The target is a RimJ/RimL family protein N-acetyltransferase from Actinomycetes.

Target sequence: MSVVGGRIGGGASGPAAGPKEEPPMLLRDVEPGDVDAYVRMRCDPVMMAELGGPAPREGIEAKVEKDAATTASGETWIKMIVPDAGRPAAVAGSVSLWSHDLDGPTISEIGWMVLPEYQGRGLGKRAVRAVLESARDTDQWGLIHAYPATTNAPSNGICRSLGFHFAGEQDLPFADRVLRVNHWTIDPRTDLA

Starting binder: MSFKGFSPEIQKKLKELVEKGKKAKTEEELLRLQKQTYELTVYDEKKSGVRFIFAKLYKRLME

This is the structural model for those sequences.
Amino acid sequence: MSVVGGRIGGGASGPAAGPKEEPPMLLRDVEPGDVDAYVRMRCDPVMMAELGGPAPREGIEAKVEKDAATTASGETWIKMIVPDAGRPAAVAGSVSLWSHDLDGPTISEIGWMVLPEYQGRGLGKRAVRAVLESARDTDQWGLIHAYPATTNAPSNGICRSLGFHFAGEQDLPFADRVLRVNHWTIDPRTDLA
Amino acid sequence: MSFKGFSPEIQKKLKELVEKGKKAKTEEELLRLQKQTYELTVYDEKKSGVRFIFAKLYKRLME
């Protein structure tokens, strides 16, 4: 935390904007122009501390370009969180929904990141809800899994408040370490609160 | 075993790391191999289920 608690700029920041003062949030597909946002999220050791450590700066442009092409196919969803739809280049974070079938049945997984200056405003919850609502409207995903670190109180709070079911704790490797995670599941067609 | 979204060359290397992980006898060796999979995927764990394969190997090793 960069500031003293109980003052503006902390994790328990001052009151969120009132309901009628919030700008419309936009979720948009990742675009090749999102390089700065990727650097801020993926190359920052603090942001990546529970996600296997920071990516090297070299190659981020290629990664963004590949991700933009991948999301255009619809096979993987990579949505940028834009807190003010009138400023689509100002990115607060991302929500991703993907699947893997490496060792058995296809598993759908959701993950998200919110930049520090945008935390504490409910943007993460609103964005995850919007992605889950979109998933509810398709047959593409089925049961969706999330694996936040047990120490990540904000992310676990989002899972709980949106109607995810707790499936237990487990050890999940990330890069050079093993993290203790909570395993959450949601069927967006039946469980979304 | 499928590593959808990666080149055939990367898929082959990931399979080789998994096979080495199955033979690993220490936590240190397993975590080193796991880190190589993370680096090989260009720090893009979103499309790779390989961390769940390594979770099973880790659990088995620690039993």

Every structure here is a model, and whether a mutation strengthens, weakens or maintains binding is computed rather than measured.

Q: What do Phe3→Leu and Ala55→Pro do to the starting binder?

A: They rank far worse, and the complex can no longer be modelled reliably. The binder's loop residue Phe3 had rested against target Leu102, and its Ala55, in helix 3, against target Pro173. Proline disrupts helices, making it the likelier culprit, though the mutations are not separated.

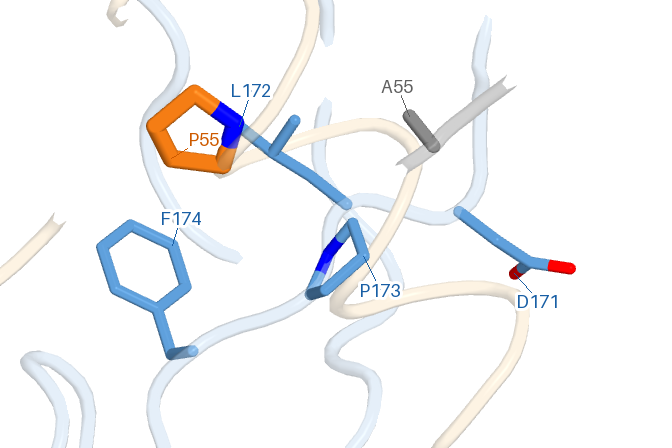
Ala55→Pro laid onto the earlier pose near target Leu172 and Pro173, with the old side chain gray, the new one orange and target residues blue. Here and below, any dashes link polar atoms that lie close in one sampled model; the text follows the consensus of the predictions, so the two can differ.

Q: How about Gln34→Leu in helix 2, with Met62→Lys in helix 3?

A: Predicted affinity is higher, and this becomes the working design. Leu34 gives up glutamine's hydrogen bonds to the target backbone but still lies against target Pro173, Phe174 and Ala175, a nonpolar patch that plausibly suits leucine. Position 62 has no lasting target contact either way, though it may contribute indirectly.

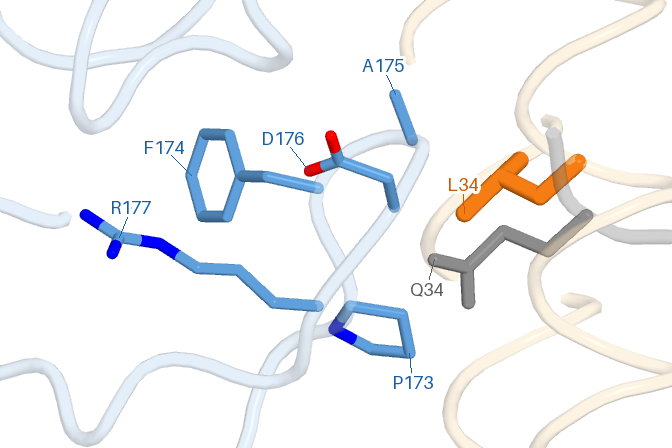
Gln34→Leu beside target Pro173, Phe174 and Ala175.

Q: What happens with Lys35→Phe in helix 2 and Lys47→Gly in helix 3?

A: The pair is predicted to improve binding and joins the working design. Position 35 trades a salt bridge with target Asp176 for nonpolar contact with target Ala175, while position 47 stays off the interface. Contacts also rearrange elsewhere, so neither mutation can claim the gain.

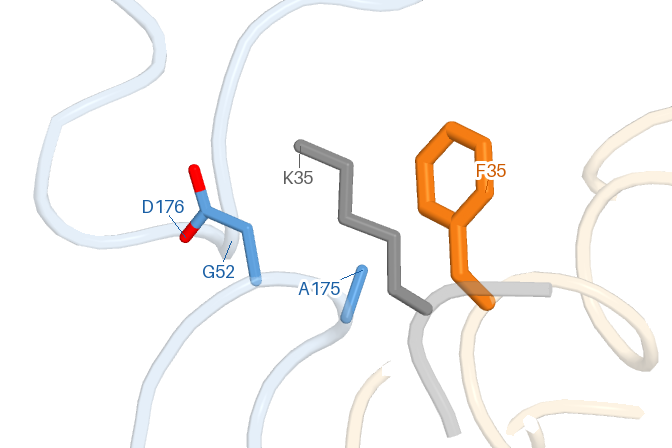
Lys35→Phe beside target Ala175 and Asp176.

Q: Do Lys4→Arg in the first loop and Tyr58→Ile in helix 3 change anything?

A: Predicted affinity is about the same, so the working design stands. Arg4 forms a salt bridge with target Asp101, which lysine only grazed. Ile58 meets target Pro173 in place of tyrosine's partners, Asp171 and Val178. The effects may be small, or may cancel.

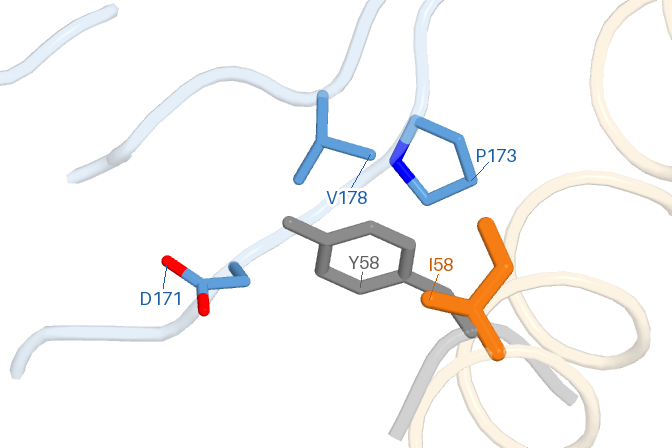
Tyr58→Ile near target Asp171, Pro173 and Val178.

Q: What about Thr37→Ile, in helix 2?

A: It ranks better and is carried into the working design. Neither side chain steadily touches the target, so direct contacts don't explain this. Isoleucine suits a helix better than threonine and may steady this one, whose Leu31 and Phe35 gain contact with target Val178 and Asp176, respectively.

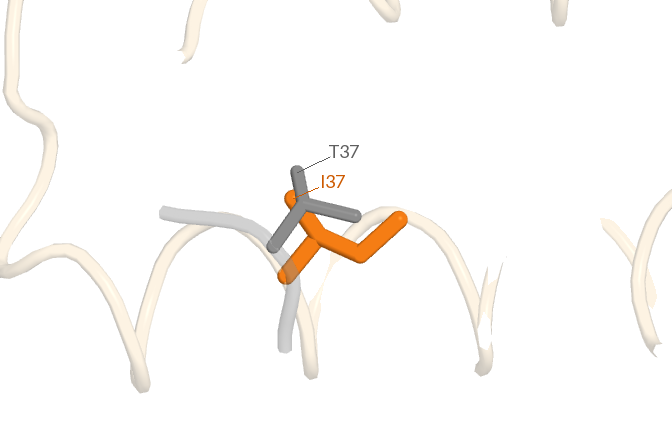
Thr37→Ile, with no target residue close enough to draw.

Q: How do Ser48→Tyr and Phe52→His, both in helix 3, fare?

A: Predicted affinity is lower, and both are dropped. Position 48 swaps a hydrogen bond with target Trp98 for one with Arg42. His52 keeps phenylalanine's contacts with target Tyr147 and Leu172 and hydrogen-bonds to Glu109, but loses His100. The new polar bonds may not repay the lost ring contact.

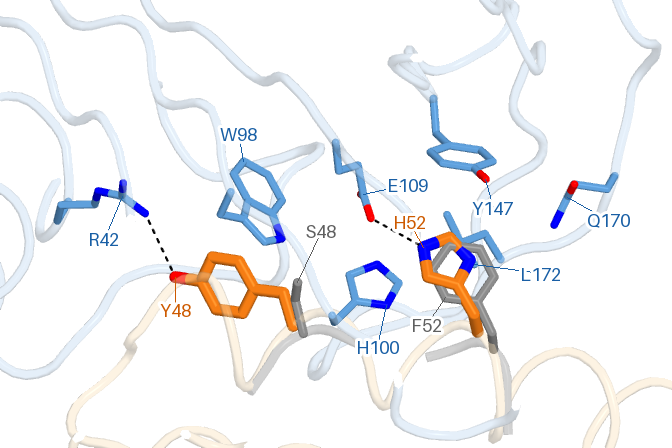
Ser48→Tyr and Phe52→His among target Arg42, Trp98, His100, Glu109 and Tyr147.

Q: What does Gly5→Asp do in the first loop?

A: It is predicted to impair binding and is not kept. Glycine's backbone hydrogen bond to target Lys66 disappears, aspartate finds no steady partner, and the binder shifts position. The loop may need a backbone shape that glycine adopts more easily.

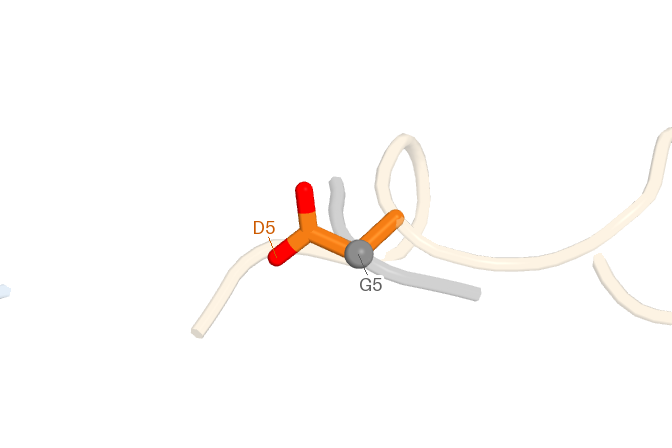
Gly5→Asp, with no target residue within drawing range.

Q: And Met1→Leu at the binder's N-terminus, with Phe52→Ile?

A: This variant ranks far worse and is set aside. Position 1 only brushes the target before and after. Ile52 retains target His100, Tyr147 and Leu172 and adds Leu102, so its list of partners doesn't explain the drop. A branched side chain may fit here less well than a flat ring.

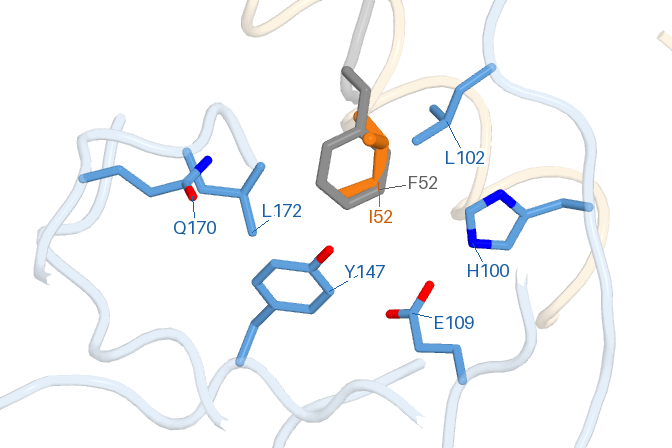
Phe52→Ile among target His100, Leu102, Tyr147 and Leu172.

Q: What comes of Asp44→Glu, in the loop before helix 3, with Ala55→Pro?

A: Predicted affinity is much lower, with no trustworthy placement of the binder, and both are discarded. Asp44 had formed salt bridges with target Lys63 and Lys66, and glutamate preserves that charge. The same collapse accompanied Pro55 earlier, which points to a disrupted helix and leaves Glu44 unjudged.

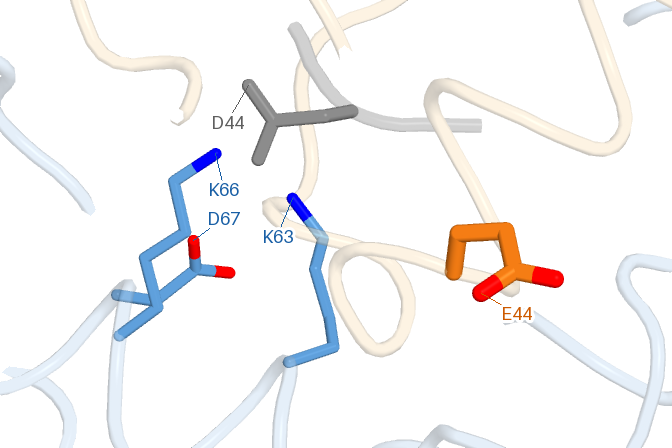
Asp44→Glu laid onto the earlier pose near target Lys63, Lys66 and Asp67.

Q: What is the effect of Arg51→Gln in helix 3?

A: It is predicted to impair binding severely, so arginine stays. Arg51 forms a salt bridge with target Glu109 while lying along Leu172 and Phe174. The shorter, neutral glutamine keeps Leu172 and hydrogen-bonds to the Pro173 backbone, but loses the other partners. Both charge and reach probably matter.

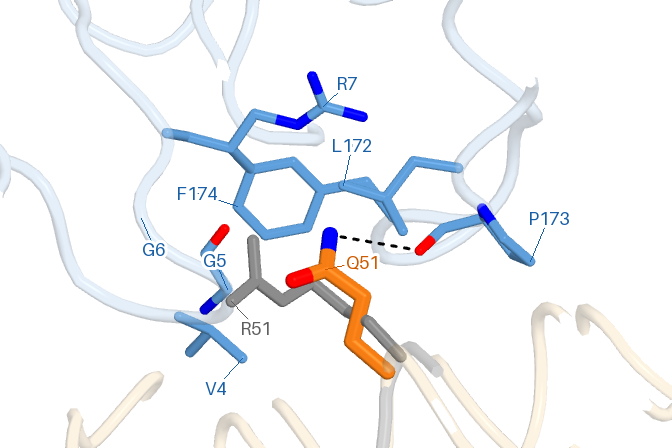
Arg51→Gln near target Leu172, Pro173 and Phe174.

Q: How does Tyr38→Ile in helix 2 combine with Phe52→His?

A: The combination ranks far worse and is rejected. Position 38 moves from target Phe174 and Ala175 to Pro173 and Phe174, while His52 again trades target His100 for a hydrogen bond to Glu109. This drop exceeds the earlier one with His52, hinting that Tyr38's ring matters too.

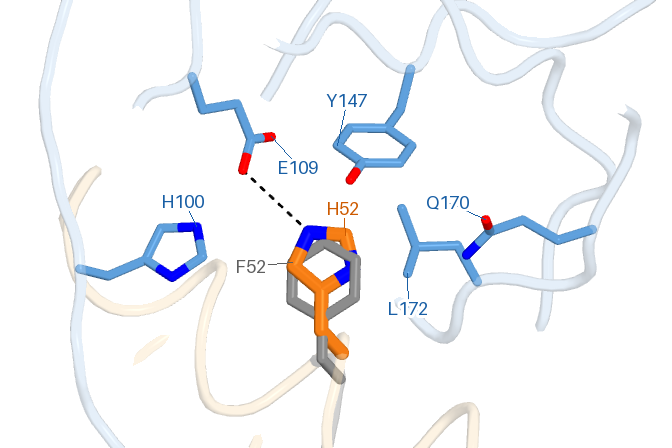
Phe52→His among target His100, Glu109, Tyr147 and Leu172.

Q: What if the side chain is removed with Phe35→Gly?

A: Predicted affinity is essentially unchanged, and the working design keeps phenylalanine. Glycine only skims target Ala175 and Asp176, where the ring had rested. That contact seems to add little, casting doubt on the ring's part in the earlier gain.

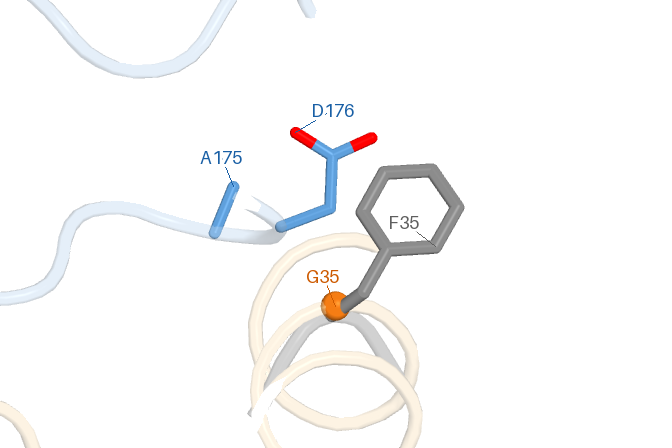
Phe35→Gly beside target Ala175 and Asp176.

Q: And Phe35→Val, together with Val42→Phe in the loop after helix 2?

A: The pair ranks about level and is not adopted. Val35 keeps target Ala175 and Asp176. Phe42 settles against target Ala55, Pro56, Glu58, Gly59, Ile60 and Lys63, a surface valine scarcely reached. However, binder Tyr43 loses target Met48 and Gly53, perhaps offsetting the added contact.

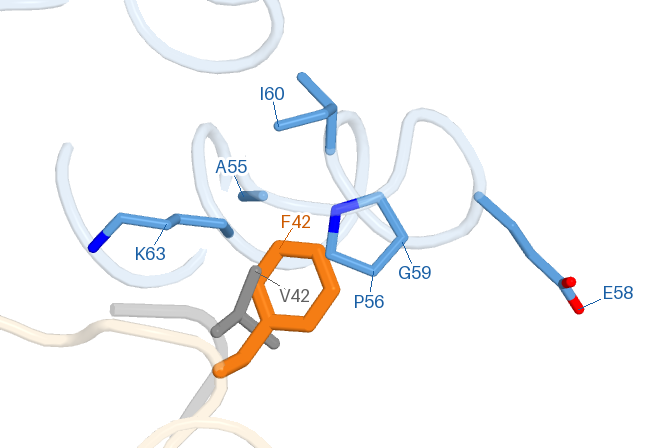
Val42→Phe against target Pro56, Glu58, Ile60 and Lys63.

Q: What follows from the loop mutations Phe6→Tyr and Tyr43→Val?

A: Predicted affinity is far lower, and neither is kept. Position 6 stays marginal beside target Lys66. Tyr43 had nestled against target Met48, Ala175 and the stretch from Gly53 to Pro56, hydrogen-bonding to the Gly52 and Pro54 backbones. Valine instead meets target Met1, Arg42 and Phe174. Losing tyrosine's ring and hydroxyl is the likelier cause.

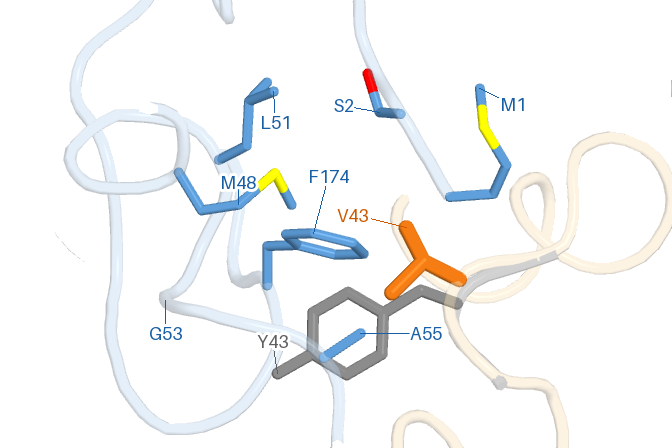
Tyr43→Val near target Met1, Met48, Gly53 and Phe174.

Q: What about adding lysines through Phe35→Lys and Ala55→Lys?

A: They are predicted to leave binding much as it was, and the working design stands. Lys35 restores the salt bridge with target Asp176. Lys55 keeps target Pro173, adds Leu172 and hydrogen-bonds to Gln170. Position 55 apparently has room for a long, helix-friendly residue.

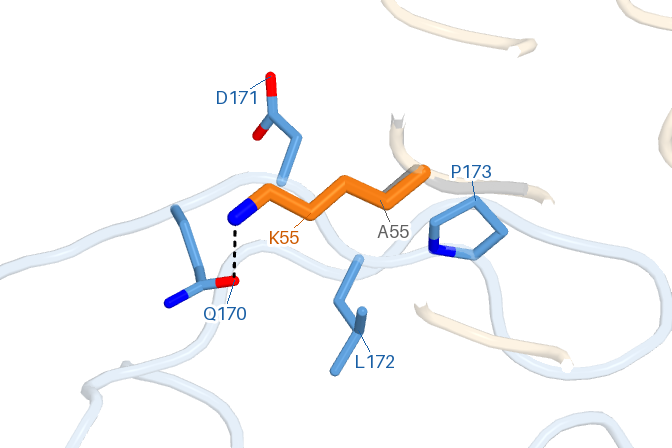
Ala55→Lys beside target Gln170, Leu172 and Pro173.

Q: How does Leu34→Tyr do?

A: It ranks far worse, so leucine remains. Tyrosine still touches target Pro173 and Phe174 but loses Ala175, and binder Leu31 and Tyr38 lose target Asp176 and Phe174, respectively. Since glutamine and leucine were both accommodated, the bulky ring probably disturbs how helix 2 sits.

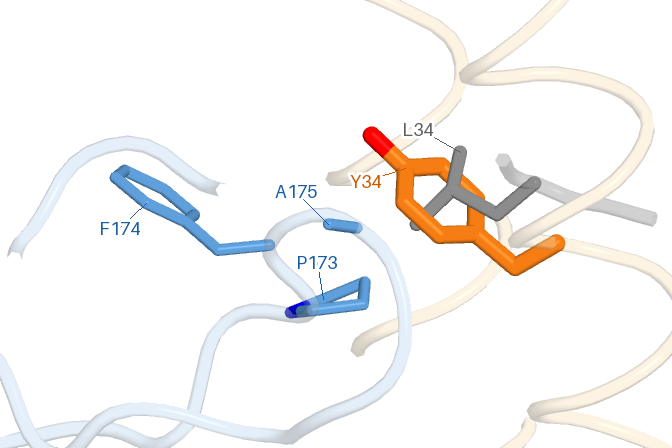
Leu34→Tyr beside target Pro173, Phe174 and Ala175.

Q: What happens with Val50→Tyr and Phe52→Tyr in helix 3?

A: They are predicted to impair binding greatly and are dropped. Tyr50 makes fuller contact with target Leu102 than valine did. Tyr52 keeps target His100 and Tyr147 but loses Leu172. Its hydroxyl may be awkward to accommodate, although Tyr50 could share the blame.

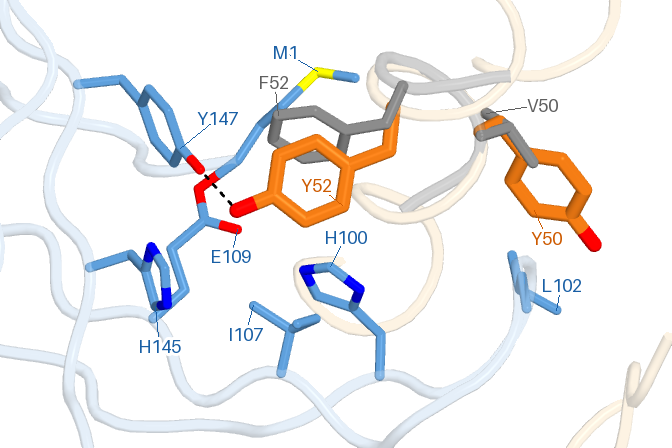
Val50→Tyr and Phe52→Tyr near target His100, Leu102 and Tyr147.

Q: What do Phe35→Tyr and Glu45→Tyr, at the start of helix 3, bring?

A: Predicted affinity is lower, and the working design is retained. Tyr35 keeps target Ala175 and Asp176. Glu45 had formed salt bridges with target Arg42 and Lys63 and hydrogen bonds with Ser96 and Trp98, whereas Tyr45 merely grazes Phe174 and Ala175. Given position 35's tolerance, that lost network probably explains the decline.

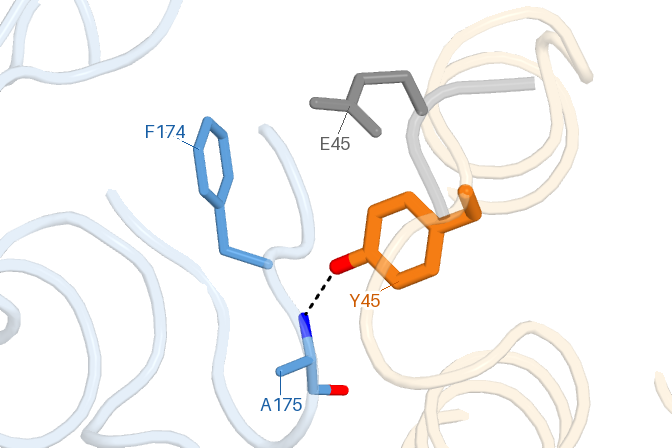
Glu45→Tyr near target Phe174 and Ala175, with the old binder laid onto the new pose.

The best design overall carries Gln34→Leu, Lys35→Phe, Thr37→Ile, Lys47→Gly and Met62→Lys. It ranks far better than the starting binder, and its interface is predicted with confidence.

Final binder: MSFKGFSPEIQKKLKELVEKGKKAKTEEELLRLLFQIYELTVYDEKGSGVRFIFAKLYKRLKE

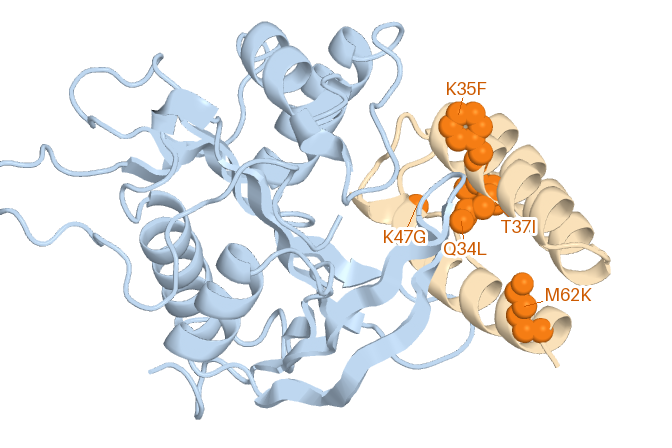
The final complex, with the target pale blue, the binder pale orange and side chains that differ from the start as orange spheres.

So what does this target want? The predictions favor nonpolar cover for its Pro173 to Ala175 loop, from a medium-sized leucine at binder position 34 and probably tyrosine at 38. They favor Arg51 reaching target Glu109, Gly5 beside target Lys66, and isoleucine at 37, away from the interface. Paired mutations also suggest keeping Tyr43 against the target's Gly52 to Pro56 loop, Phe52 among target His100, Tyr147 and Leu172, and acidic Glu45 facing target Arg42 and Lys63. Asp44 pairs with the target's lysines in the model, though its importance is unresolved.

Position 35 accepts many side chains, and extra contacts from positions 4, 42 and 55 bring no net predicted gain in the pairs tried. The predictions argue against proline at 55, a bulky ring at 34, aspartate at 5, and giving up the charges at 45 and 51 or the aromatic residues at 43 and 52.